# Nanobody substitutions against Spore-associated protein A

The target was Spore-associated protein A from Actinomycetes.

Target sequence: MALTKGTVYLTYNSATGKNCVVTVRNSSGAALYMTAEVAVADTYPNSNVQDVGFYTSYAGPVYVNAAGKCVAWGGNIDYSGRWNGRSNCG

Starting nanobody, numbered sequentially along the chain: QVQLQESGGGLVQAGGSLRLSCAASAADLRYYNVGWYRQAPGKERAAAAAADPLGGTVAADSVKGRFTISRDNAKNTVYLQMNSLKPEDTAVYYCAAGYLNSDGNVYWGQGTQVTVSS

Structure prediction before any mutation:
Amino acid sequence: MALTKGTVYLTYNSATGKNCVVTVRNSSGAALYMTAEVAVADTYPNSNVQDVGFYTSYAGPVYVNAAGKCVAWGGNIDYSGRWNGRSNCG
Amino acid sequence: QVQLQESGGGLVQAGGSLRLSCAASAADLRYYNVGWYRQAPGKERAAAAAADPLGGTVAADSVKGRFTISRDNAKNTVYLQMNSLKPEDTAVYYCAAGYLNSDGNVYWGQGTQVTVSS
């Protein structure tokens, strides 16, 4: 997912069955509030794994095992973010 | 349309405490990333503390253990509890809010002055 200040990536490793989220800034700089989050959609928020901090370049990686299930995921940079509550349902 | 109003600033002696408030109108902060940053005269803005909608919190290393962010969703208000204040904490404190799924729509308050005397 594209953000004004960067990109939230969702990747899947078929060997491990894990989904991975990283939020990456377009350019490094002074530390900003950033998040990277991933969950099994049906058990959100209980399954949510998050990295929340003041970062110069990226937040994450964070992982969840959601093989065969839908994923909820998202991230933000400097309070500007995106969220997808149900994707990759396979 | 979202408006943020800070309050609770003032003059305090070193070692003292203050609690800043940030009340929101025209939005339900339950679904917002919220936070505080501060700006001292002649310096760039620096992050102080932030919270996600699920209650995950973070504080900058310079204030970790002294400042605590919290929110009261019933009052639609974000707080910054500042303990063990130091003269270097003197700054204008701004609250910020951004909807979890609205890239580019970030709201800022007008700021409240905190002055810590030695």

All structures and outcomes here came from computation, and none was measured experimentally.

## CDR1 and CDR3 around target Y79 and S80

The first candidate combined V34F in the binder's CDR1 with V106F in CDR3. V34 had grazed target Y79, while V106 lay against Y79 and S80. The pair was predicted to destabilize the complex greatly. No reliable binding pose emerged, perhaps because one or both rings lacked room.

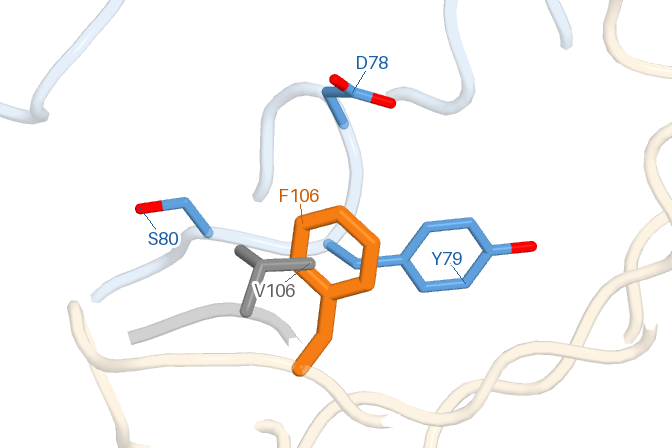
V106F beside target D78, Y79 and S80, with the old side chain gray, the new one orange and target residues blue. Each close-up shows one of several predicted models, with close polar atoms joined by dashes; the text goes by what most predictions agree on, which may be fewer bonds.

Next, V34L alone altered the binder residue that brushed target Y79. The score was essentially unchanged, and the starting design remained the template. Leucine made the same faint contact, suggesting that its extra carbon found little to cover.

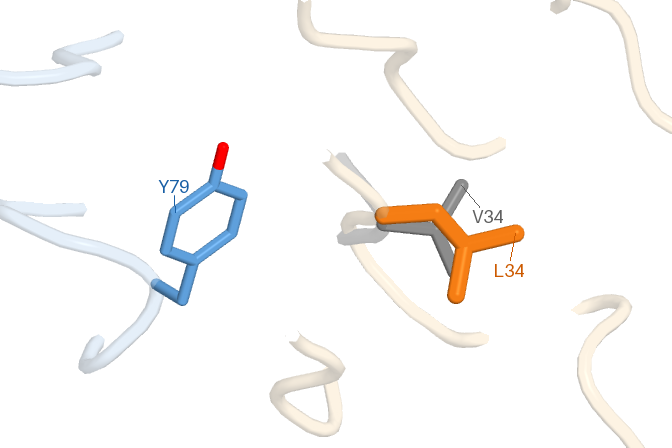
V34L near target Y79.

V106L lengthened the binder side chain resting on target Y79 and S80. This candidate was far inferior by the score. It could not be placed with confidence, which, alongside the phenylalanine result, suggested a space suited to compact valine.

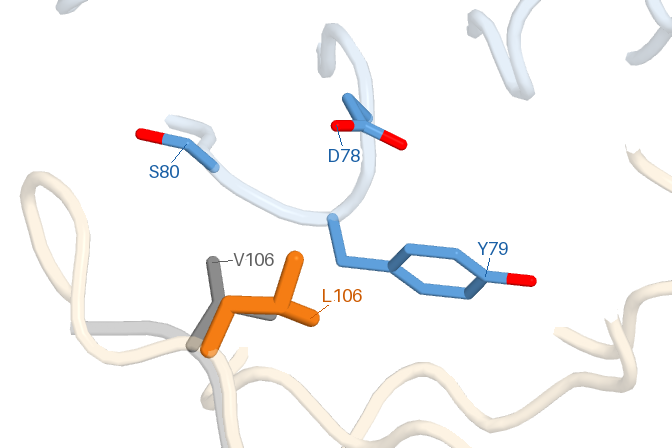
V106L with target D78, Y79 and S80.

V34I, at the edge of target Y79, was paired with D103S in CDR3. Binder D103 had contacted target L3, T4 and R82 and hydrogen-bonded to T4, S80 and the G81 backbone. Affinity was expected to fall. The pose was uncertain; serine may have been too short for that network, though its effect was not isolated.

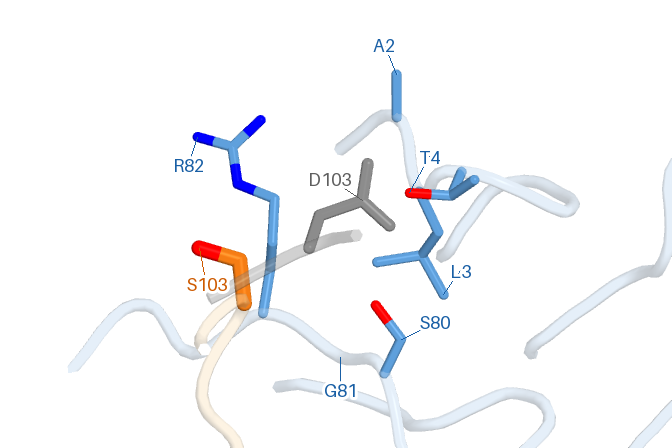
D103S among target L3, T4, S80, G81 and R82.

## CDR2 and the CDR3 loop

Another candidate joined A51S in CDR2 with A97P in CDR3. The backbone of binder A51 had hydrogen-bonded to target Y33, and binder A97 had skimmed target Y79. A large destabilization was predicted. No dependable pose resulted. Proline restricts the backbone and removes an amide hydrogen, so it may have distorted the base of CDR3, but serine could also have contributed.

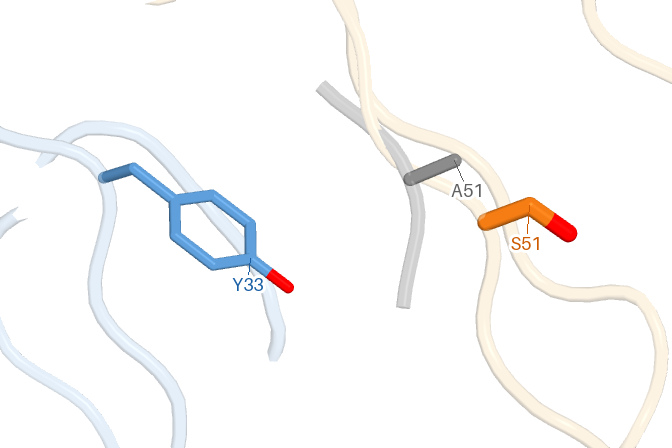
A51S beside target Y33.

L100W and D103T changed the CDR3 residues that lay on target W83 and bonded to target T4, S80 and G81, respectively. The candidate scored level with the template and was not retained. Tryptophan still covered W83, while threonine kept contact with L3 and R82 but hydrogen-bonded only to T4, through its own backbone. Binder D52 also lost its bonds to target Y33 and Q50, and binder L54 left target Y44. The larger ring may have offset these losses.

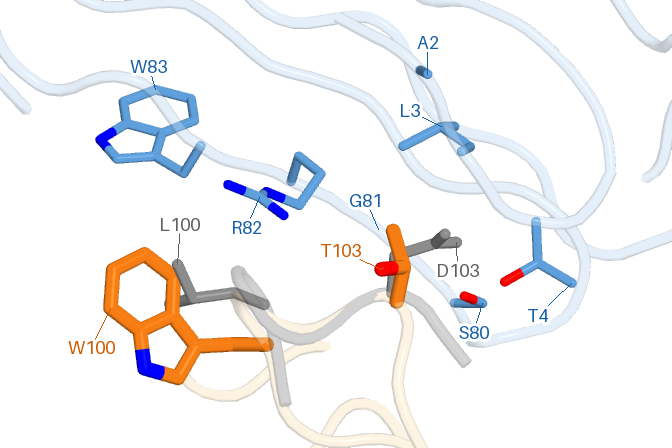
L100W and D103T with target L3, T4, R82 and W83.

A51M and S102D replaced binder residues that had bonded through their backbones to target Y33 and G81, respectively. This pair was superior by the score and became the template. D102 preserved the G81 bond, whereas M51 only brushed Y33. The contacts did not explain the gain, and neither substitution was tested alone.

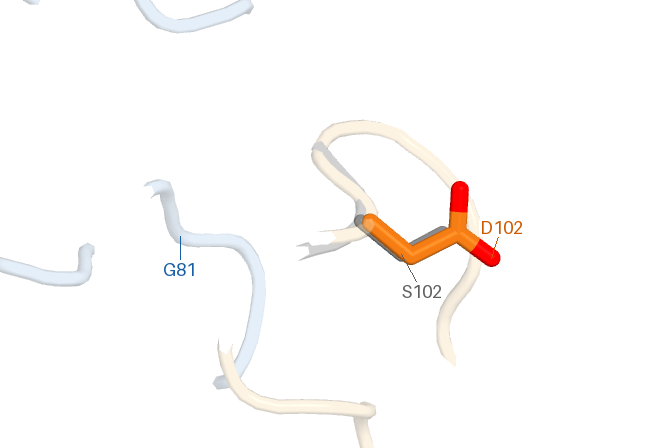
S102D next to target G81.

Then came L54I with D103N. Binder L54 had nestled against target Y44, P45 and N48, and D103 held its network around target T4 and S80. The substitutions were expected to reduce affinity. Asparagine retained that network and binder G104 gained a backbone bond to T4, but isoleucine met its neighbors only loosely, and binder D52 lost its bond to target Q50. Poorer fit at binder position 54 or lost charge near target R82 could have been responsible.

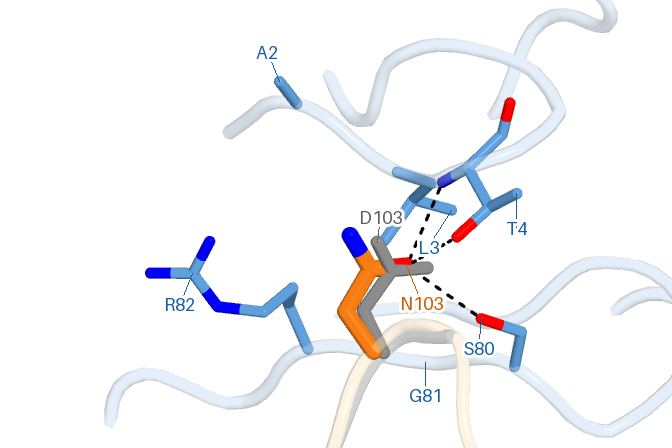
D103N with target L3, T4, S80, G81 and R82.

A50L enlarged a CDR2 residue whose methyl group sat against target Y33, F54 and Y79. The model predicted a severely destabilized complex. It produced no confident pose, probably because the space among those rings could not hold leucine.

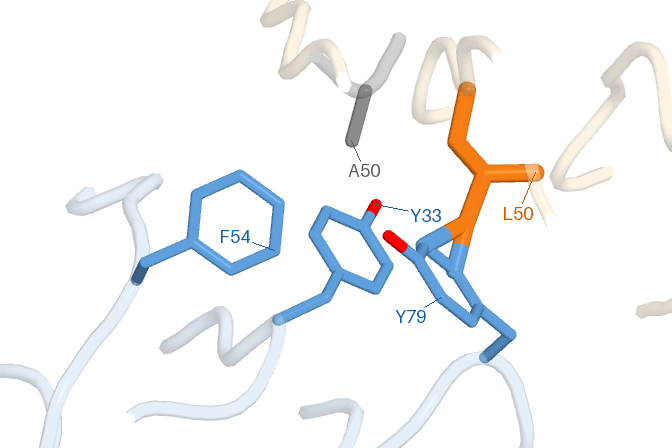
A50L among target Y33, F54 and Y79.

D52N removed a charge from CDR2, where aspartate had hydrogen-bonded to target Q50 and, through its backbone, to target Y33. Affinity was expected to rise substantially, and this candidate became the template. Asparagine kept both bonds and added contact with target V52, while binder M51 regained the backbone bond to Y33. A neutral amide was probably easier to bury than a carboxylate, especially near acidic target E37.

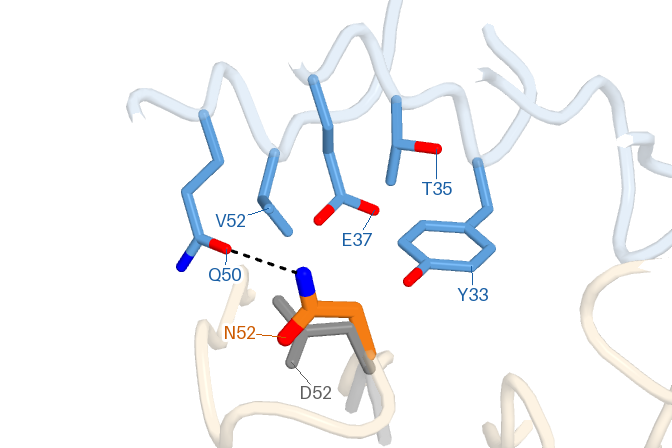
D52N with target Y33, E37, Q50 and V52.

## The rim near target Q50 and W83

In CDR3, Y99K replaced a tyrosine that only just reached target G81. The result was inferior by the score. Lysine found no lasting partner, and binder L100 lost a backbone bond it had been making with target R82. Tyrosine may therefore have helped position the loop.

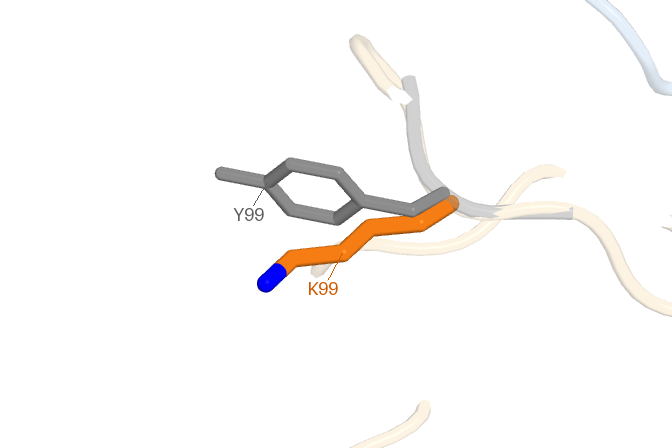
Y99K, with no target residue close enough to be drawn.

G56N added a side chain in CDR2, where glycine had lightly touched target Q50 and V52. Predicted affinity hardly moved, so the template stood. Asparagine settled against both residues, but binder N52 lost its bond to Q50, suggesting that one interaction had been traded for another.

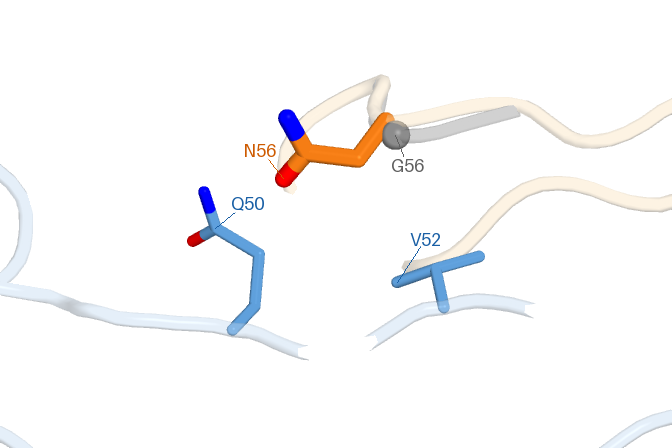
G56N beside target Q50 and V52.

L100N and N101G altered adjacent CDR3 residues. Both had rested on target W83; L100 also shared a backbone bond with target R82, and N101 touched R82 and bonded to the W83 backbone. The candidate was far inferior by the score. Both positions left W83, and the loop made new backbone bonds to target Y79 and G81. Binder N33 switched its bond from target Y33 to the Y79 backbone, and CDR2 lost contacts with target Y33 and V52. Uncovering W83 apparently accompanied a costly rearrangement.

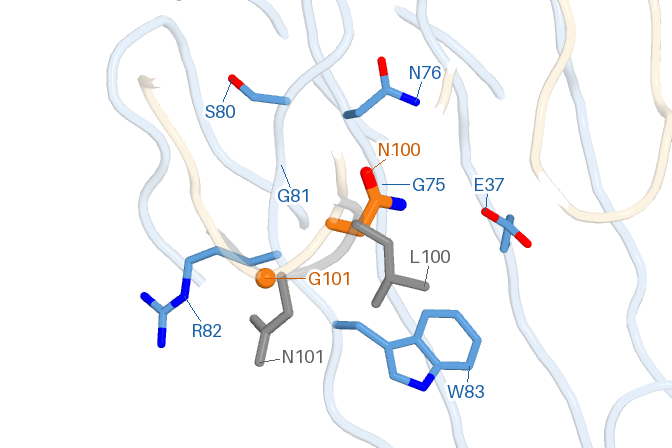
L100N and N101G with target S80, G81, R82 and W83.

L54N and Y99S replaced the binder leucine against target Y44, P45 and N48 and the tyrosine grazing target G81. Together they were expected to reduce affinity sharply. N54 hydrogen-bonded to target E37 and Y44, while S99 brushed Y79 and G81. The new bonds may not have repaid the lost nonpolar packing, although removing the tyrosine could also have mattered.

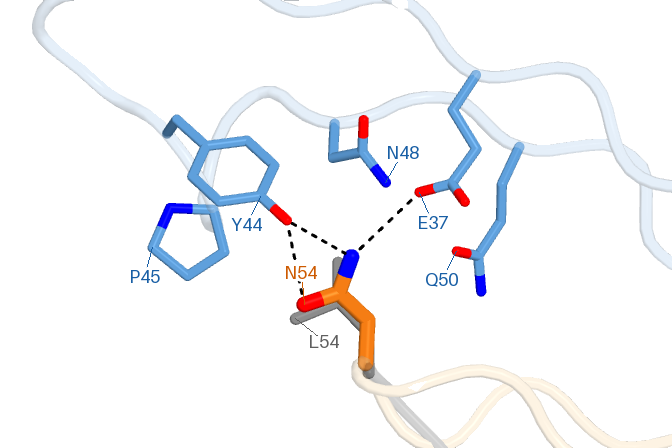
L54N with target E37, Y44, P45 and N48.

L100S alone shortened the binder residue that covered target W83 and bonded to the target R82 backbone. It was predicted to destabilize the complex. The backbone bond survived but the W83 contact disappeared, pointing to a need for nonpolar bulk, which leucine and tryptophan supplied and serine and asparagine did not.

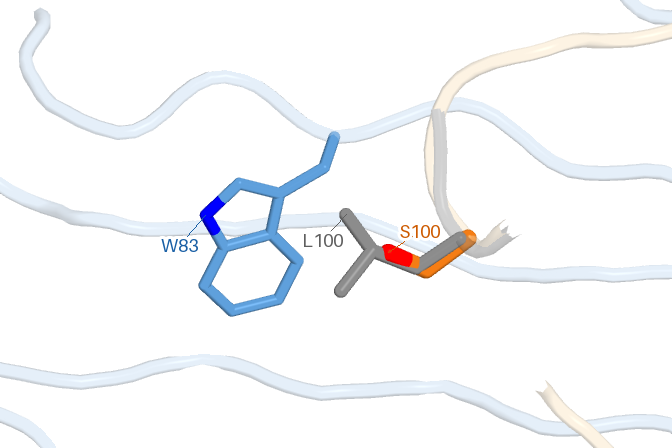
L100S next to target W83.

## Target Y33, Y79 and the T4 loop

N33H in CDR1 was combined with A96F in CDR3. Binder N33 had hydrogen-bonded to target Y33 and lain against Y33 and Y79, while binder A96 contacted Y79. The pair was predicted to stabilize the complex and became the template. Histidine kept the Y33 bond and packing, exchanging Y79 for target T35 and N76, and phenylalanine rested on Y79. Binder D103 added packing against target G81, although M51 and L100 lost their backbone bonds to the target. The rings plausibly filled the interface better, but their contributions could not be separated.

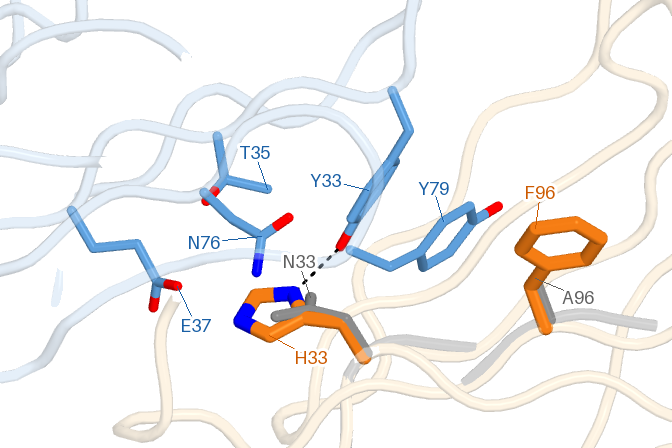
N33H and A96F with target Y33, T35, N76 and Y79.

D103E lengthened the binder aspartate that contacted target L3, T4, G81 and R82 and bonded to T4, S80 and G81. By the score, it was inferior to the template. Glutamate kept those interactions and added packing against S80, but binder D102 lost its backbone bond to G81. The extra methylene may have nudged the loop out of position.

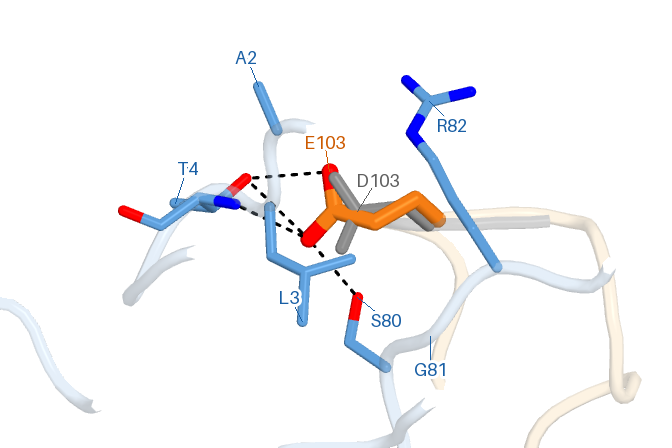
D103E among target L3, T4, S80, G81 and R82.

## What the target wants from a binder

The best design carried N33H, A51M, D52N, A96F and S102D. It was far superior to the start by the score, and its interface was modelled with confidence.

Final sequence: QVQLQESGGGLVQAGGSLRLSCAASAADLRYYHVGWYRQAPGKERAAAAAMNPLGGTVAADSVKGRFTISRDNAKNTVYLQMNSLKPEDTAVYYCFAGYLNDDGNVYWGQGTQVTVSS

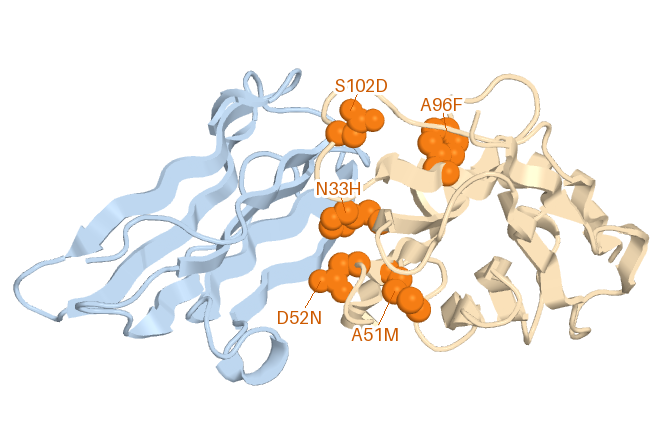
The final complex, with the target pale blue, the binder pale orange and side chains differing from the start as orange spheres.

The predictions favored close nonpolar fit against target Y33, F54 and Y79. This meant keeping binder A50 and V106 small, with H33 and F96 favored as a pair. Binder A47 and V58 also lay on target F54, and framework Y37 and R45 made a hydrogen bond and a salt bridge, respectively, with target D78, though none of these was varied.

At the edges, the predictions favored neutral asparagine at binder position 52, facing target Q50 and V52, and leucine at 54, against target Y44 and P45. In CDR3 they favored tyrosine at 99, a large nonpolar residue at 100 beside N101 to cover target W83, and aspartate at 103 near target T4 and S80, with backbone bonds to G81.

They argued against enlarging binder positions 50 or 106, placing lysine at 99, uncovering target W83 or lengthening D103. Proline at 97 and a polar residue at 54 were also suspect, although each was tested only in a pair.